Changing a minibinder against a bacterial DUF493 protein

The surface that this binder covers on its target, a bacterial DUF493 domain-containing protein, is made mostly of β-strands and an adjoining loop, with a small contribution from a helix. The strands display several nonpolar side chains, while the loop is rich in polar and basic ones. The binder is a largely helical miniprotein of 68 residues.

Target sequence: MQMIFDSENNKPQIIYPCKWSYKIIGTNIQQMITAVEEIVKDLEYDLTPSNISRRGKYFSLNVNVIVPSEIVRNLIFQNLSKHSAINFVI

Starting binder: QLNFGGRKLTPEQYDLLAEVAPIILEEQGDLSEKEIEKTVKRIMKKFEKELEKRPLTGEDFIKFLENN

Folding the sequences together gives this model.
């Protein structure tokens, strides 16, 4: 993720395209992988495993995507969040 | 994003959030296991209390964790 500091707004601004990371959480790792592939298939991405919840019910995956714009970044978030295989998105 | 439109978490929603919070807090690396457990309990109580007042989202839950 690349950002620049905007001194007039005192806030970083994101420069696109950039690498954006989502963390997705679900109960079935293969279904989660399939969901990611459906949602980001036309973009450059990779998956890295993350943690299993303390009770072992939930798996997490890091989803790293080269996103071309804020609109696409937010659309991916929305699509991940609504997919039946994904219980939570960070 | 997740939306908590009811005034109470369902047991399933509670279980999900209580399991997600340690994953997020562990990545910060600042807290021991015992501290994480106490923080999760405190954040869950605060989130439930705020939910009684207004609708909340999964993004709101993340903010509660970041501001603990």

All structures and outcomes here come from computation, and none is measured in an experiment. Each step alters the reference, meaning the best design so far, and is compared with it.

The first step makes the change L16I in helix 1 of the binder, and the variant ranks lower than the starting design. L16 rests against target Y58, N87 and F88, whereas isoleucine reaches only Y58. Binder L17 also loses F88, and new contacts from binder V20, I23 and I24 do not make up the difference. Isoleucine branches closer to the backbone than leucine, so shape probably matters here as well as hydrophobicity.

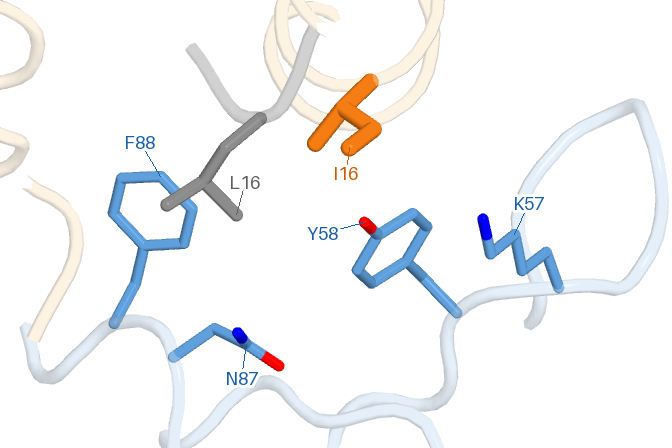
L16I is shown beside target Y58, N87 and F88, with the old side chain gray, the new one orange and the target's residues blue. Here and below, any dashes link polar atoms that lie close in one sampled model; the text follows the consensus of the predictions, so the two can differ.

F61Y, in helix 3, ranks far lower. Binder F61 only grazes target F88, yet with tyrosine the complex cannot be modelled reliably. So slight a contact does not explain the result, though the added hydroxyl may disturb the binder's own packing.

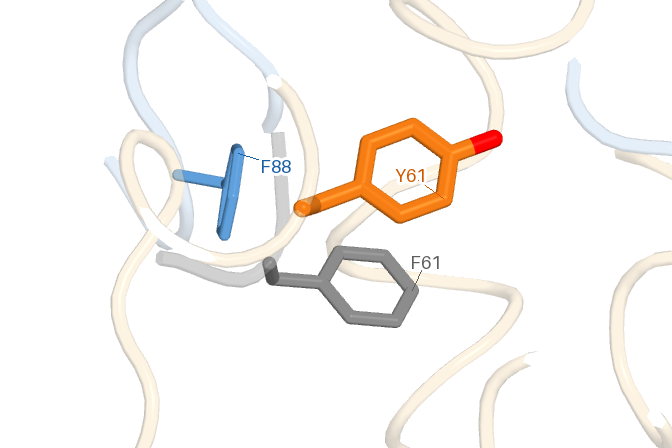
F61Y is laid onto the earlier design's pose, near target F88.

With E27Q, in helix 1, the rank stays about the same. E27 forms a salt bridge with target K23, and neutral glutamine still lies against that lysine. Binder E19 also gives up a hydrogen bond to the backbone of target R55. The charge at position 27 appears dispensable, but with no gain the change is not kept.

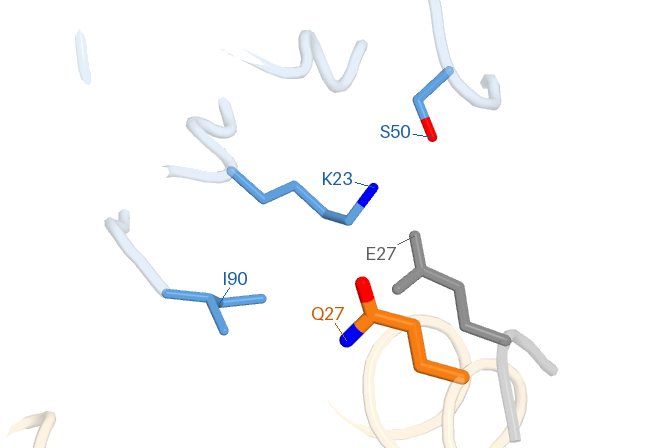
E27Q appears with target K23, S50 and I90.

The next step combines E33D in helix 2 with G58W in helix 3, and it ranks far lower. In the reference, binder E33 just brushes target R54, and binder G58 just brushes target F88. The variant has no dependable placement. Fitting tryptophan where there was no side chain seems more disruptive than shortening an acid, but neither change is tested alone.

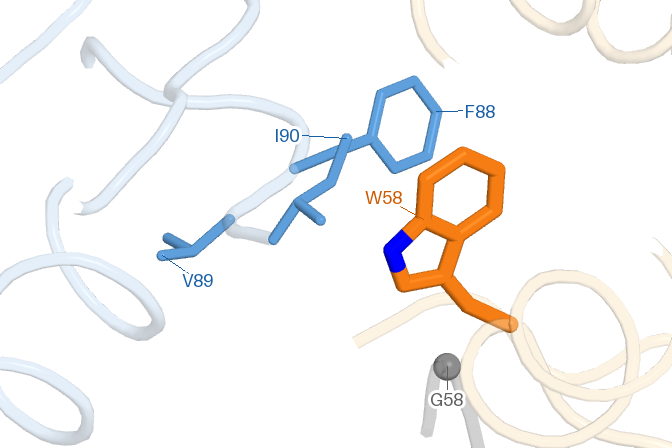
G58W is drawn with target F88, V89 and I90.

D15Q, in helix 1, ranks lower. Binder D15 makes salt bridges with R55 and K57 of the target loop, while glutamine has only marginal contact with them and with target Y58. This basic loop appears to favor a negative charge at position 15, which an amide cannot supply.

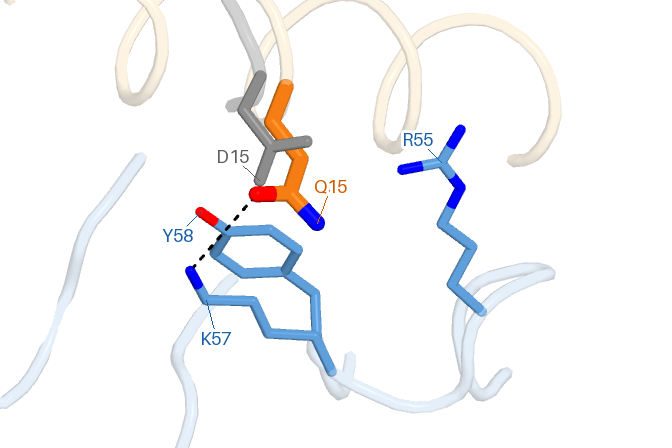
D15Q is shown with target R55, K57 and Y58.

The helix 1 change L17E gives a design that ranks far lower. L17 lies against the ring of target F88, and with glutamate no convincing complex emerges. A likely reason is the cost of stripping water from a carboxylate to put it beside a nonpolar ring.

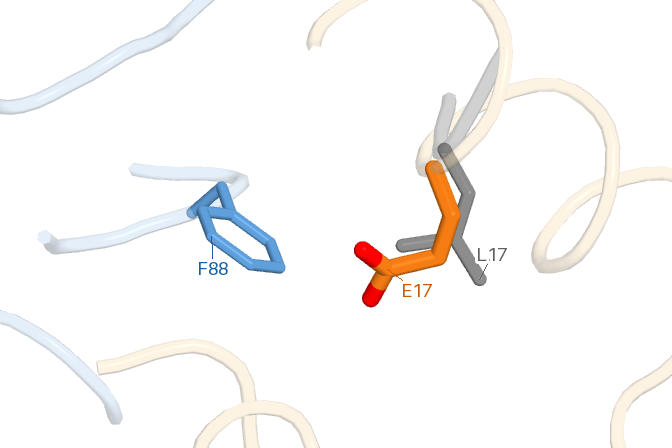
L17E is overlaid on the earlier design's pose, with target F88.

At the same position, L17W also ranks far lower. The leucine contact with target F88 again gives way to an uncertain placement. Tryptophan is hydrophobic but much bulkier, so the two variants together suggest a site that needs both nonpolar character and moderate size.

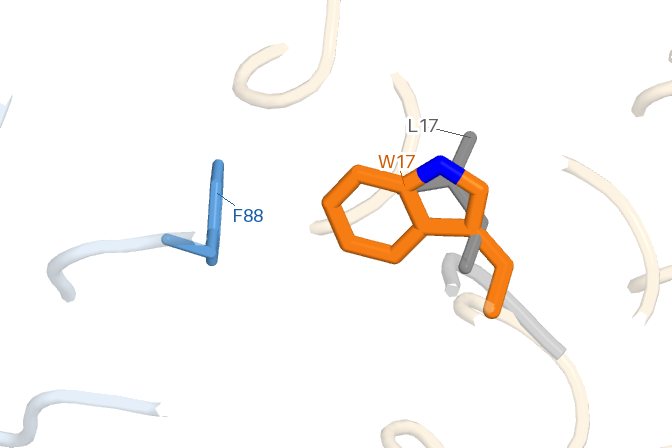
L17W is seen next to target F88.

E19R and E27K together reverse two charges on helix 1, and the design ranks far lower. Binder E19 lies against target S53, R55 and Y58, with hydrogen bonds to S53 and the R55 backbone and a salt bridge to R55. Binder E27 pairs with target K23. The variant cannot be placed with confidence. Both changes put positive charge opposite positive charge, so repulsion is plausible, although their shares cannot be separated.

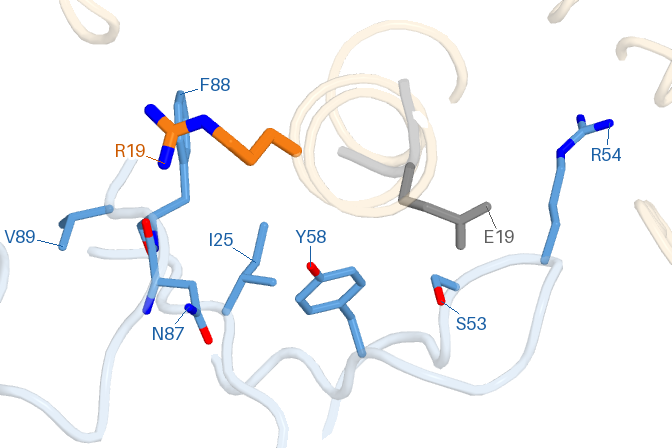
E19R is laid onto the earlier design's pose, among target residues including S53, R54 and Y58.

E19F and P22Y, both in helix 1, rank higher as a pair, and both are carried into the new reference. F19 trades the polar bonds of glutamate for broad packing against target I25, N51, I52, S53, Y58, F59 and S60. Binder P22 touched target R54, but Y22 has no lasting partner on the target. Nearby, binder E12 now meets target K57 and makes a backbone hydrogen bond with target Y58, while binder D15 exchanges its salt bridge to target R55 for a hydrogen bond to target S53. The gain could come from the new packing, from removing glutamate, or from relieving the helix of a proline, which lacks the backbone NH used in helical hydrogen bonds. This step does not distinguish among them.

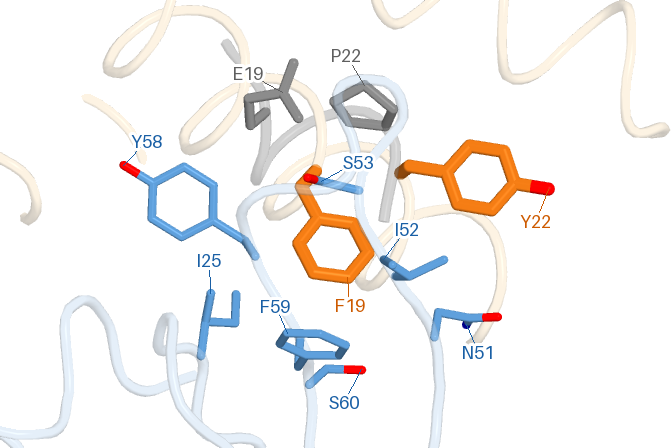
E19F and P22Y are shown with target I25, N51, I52, S53, Y58, F59 and S60.

Against this reference, L16V with F19L ranks far lower. Binder L16 covers target I25, Y58 and N87, and valine retains only Y58. L19 keeps much of the phenylalanine's footprint but misses target F59 and S60, and the backbone hydrogen bond between binder E12 and target Y58 disappears. The retreat at position 16 resembles that of L16I, which hints that β-branched residues fit poorly there, though F19L may also contribute.

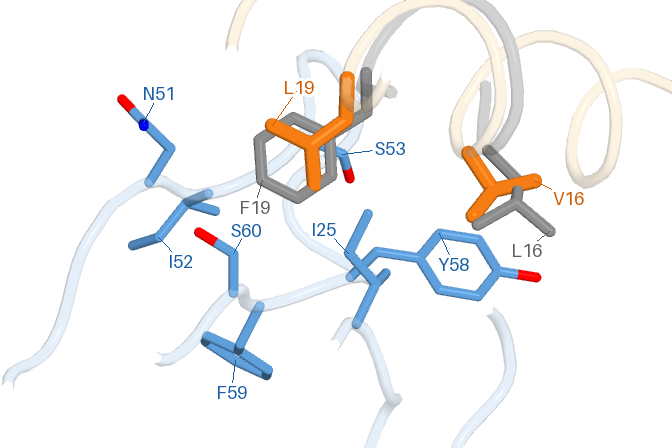
F19L and L16V appear with target residues including I25, Y58, F59 and S60.

Pairing L2Q in the N-terminal loop with V20W in helix 1 sends the rank far lower. Binder L2 leans on target F88, and binder V20 sits against target I25, F88 and I90. No trustworthy arrangement is found for the variant. Tryptophan may be too large for the space that valine fills against the strands, but this step does not isolate it.

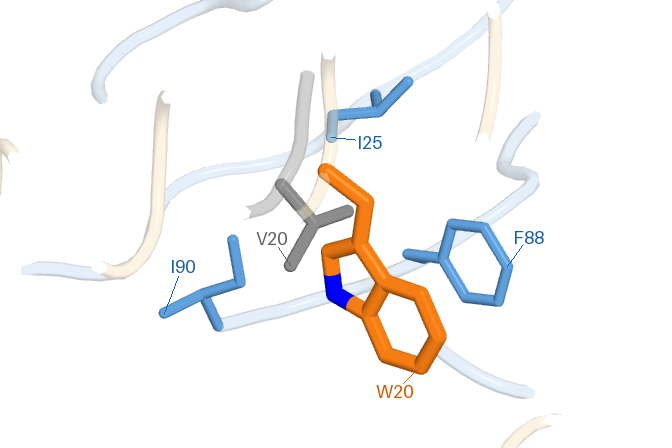
V20W is drawn with target I25, F88 and I90.

R7K, in the loop before helix 1, leaves the rank essentially unchanged and is not adopted. Neither side chain makes persistent contact with the target, and the positive charge is preserved, so the interface probably has little to respond to.

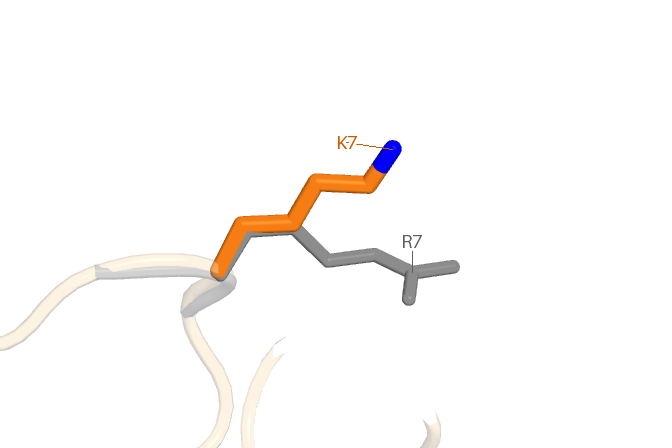
R7K is shown with no target residue close enough to be drawn.

A step with P11Q and I23M, both in helix 1, ranks lower. Position 11 hardly reaches target R55 with either residue. Binder I23 contacts target K23, I25 and I90, and methionine keeps K23 and I25 while swapping I90 for S60. Binder D15 regains its salt bridge with target R55, but loses its hydrogen bonds to target S53 and the R55 backbone, along with its packing against target Y58. Either the altered fit on the strands or the rearrangement at the loop could be responsible, and neither change can be singled out.

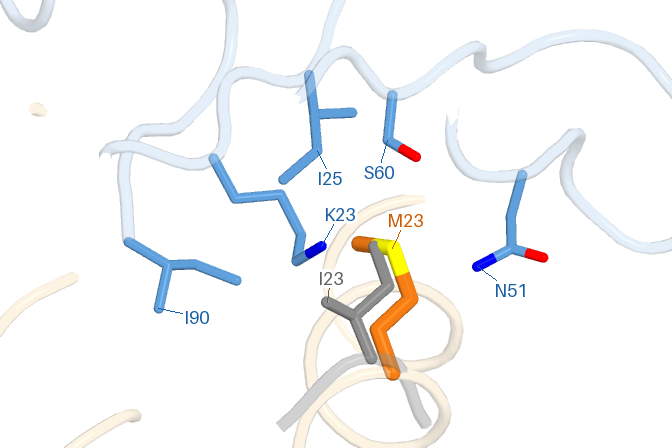
I23M is seen with target K23, I25, N51, S60 and I90.

Q1N, at the binder's N-terminus, ranks about level with the reference, which stays as it is. Glutamine and asparagine both form a hydrogen bond to the backbone of target S81, so the shorter amide seems able to do the same job.

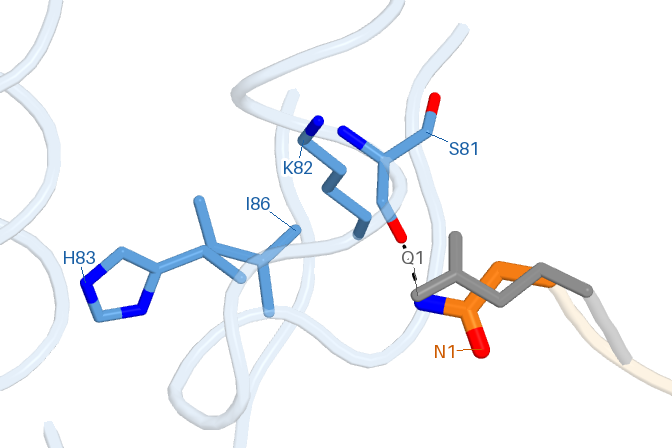
Q1N appears beside target S81, K82, H83 and I86.

V20M on its own ranks far lower. Methionine keeps valine's contacts with target I25 and F88 but loses I90. The disturbance spreads along the helix: binder L16 leaves target I25 and N87, and binder E12 loses its backbone hydrogen bond with target Y58, although binder D15 gains a bond to the backbone of target R54. Together with the V20W variant, this suggests that a large side chain at position 20 keeps the helix from seating properly.

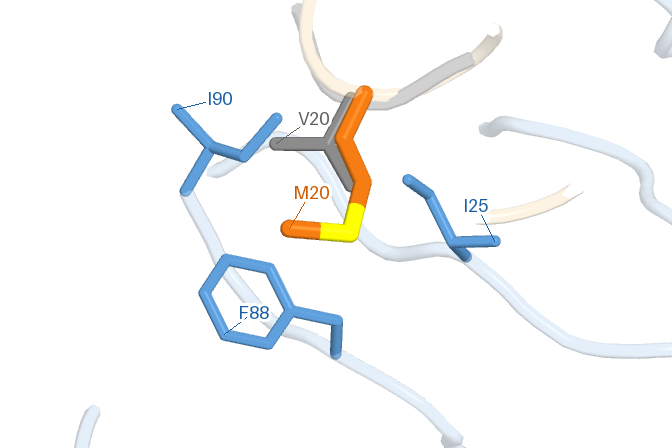
V20M is shown with target I25, F88 and I90.

After L2S the rank is much the same, and the reference keeps its leucine. Serine gives up the contact with target F88, while binder Q1 gains a hydrogen bond to the backbone of target V89. The leucine contact is apparently minor or replaceable. That tolerance points toward V20W as the larger problem in the earlier pair, though serine is not glutamine.

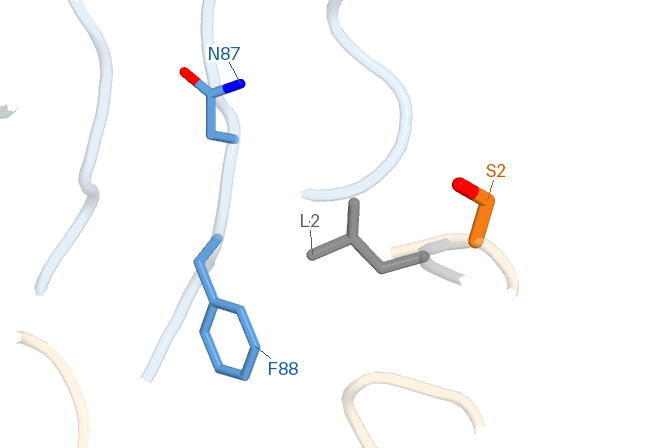
L2S is drawn near target N87 and F88.

F19A ranks higher and becomes the reference. Of the broad surface that phenylalanine covered, alanine touches only target Y58, and the binder shifts its position. Binder Q1 now rests on target F88 and forms a hydrogen bond to the backbone of target V89, and binder I23 reaches target S60. Binder E12 loses its contacts with target K57 and Y58, and binder D15 its hydrogen bond to target S53. The aromatic ring is evidently unnecessary in this setting. Alanine favors helices and may let the whole binder settle better, although the contacts alone do not establish the cause.

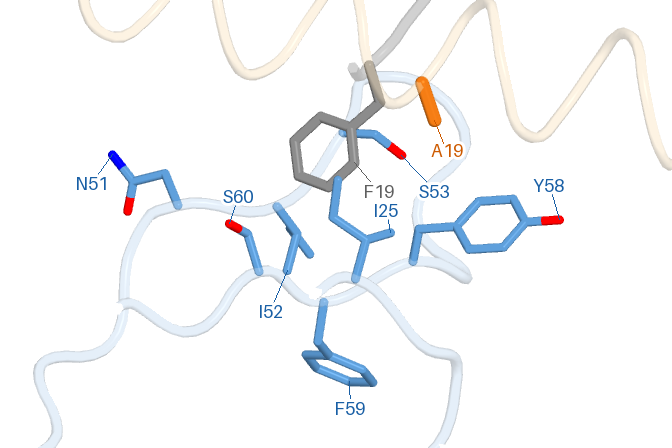
F19A is shown with target I25, N51, I52, S53, Y58, F59 and S60.

This design, which differs from the start by E19A and P22Y, is the best overall. It ranks far higher than the starting binder, and its interface is predicted with confidence, with binder Y22 now lying against target R54.

Final binder: QLNFGGRKLTPEQYDLLAAVAYIILEEQGDLSEKEIEKTVKRIMKKFEKELEKRPLTGEDFIKFLENN

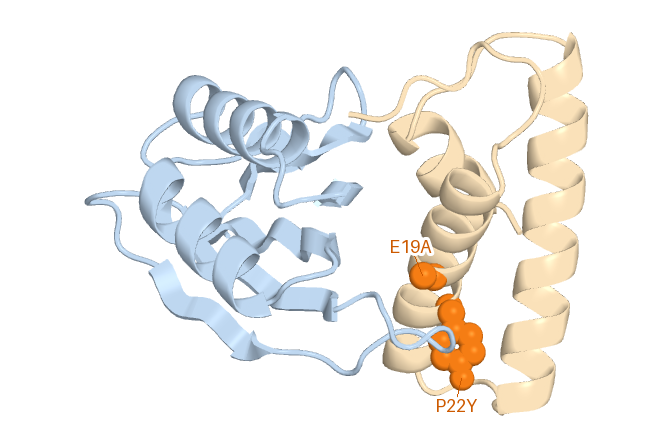
The whole final complex has the target in pale blue and the binder in pale orange, with the E19A and P22Y side chains as orange spheres.

The predictions favor a binder that lays a closely fitted nonpolar helix face across target I25, Y58, F88 and I90. Binder L16, L17, V20, I23 and I24 carry that face, supported by I62 from helix 3. Among the residues tried, leucine is preferred at 16 and 17 and the compact valine at 20. At the target's basic loop, the favored combination is aspartate at binder position 15, alanine at 19 and tyrosine in place of proline at 22, although the tyrosine is never tested alone. Binder positions 1, 2, 7 and 27 each tolerate at least one polar replacement.

The predictions argue against β-branching at binder position 16, an acid or a bulky ring at 17, a larger side chain at 20, loss of the charge at 15, and a hydroxyl on F61. With less certainty, because the changes come in pairs, they also disfavor tryptophan at binder position 58, methionine at 23, and positive charges facing target K23 and R55.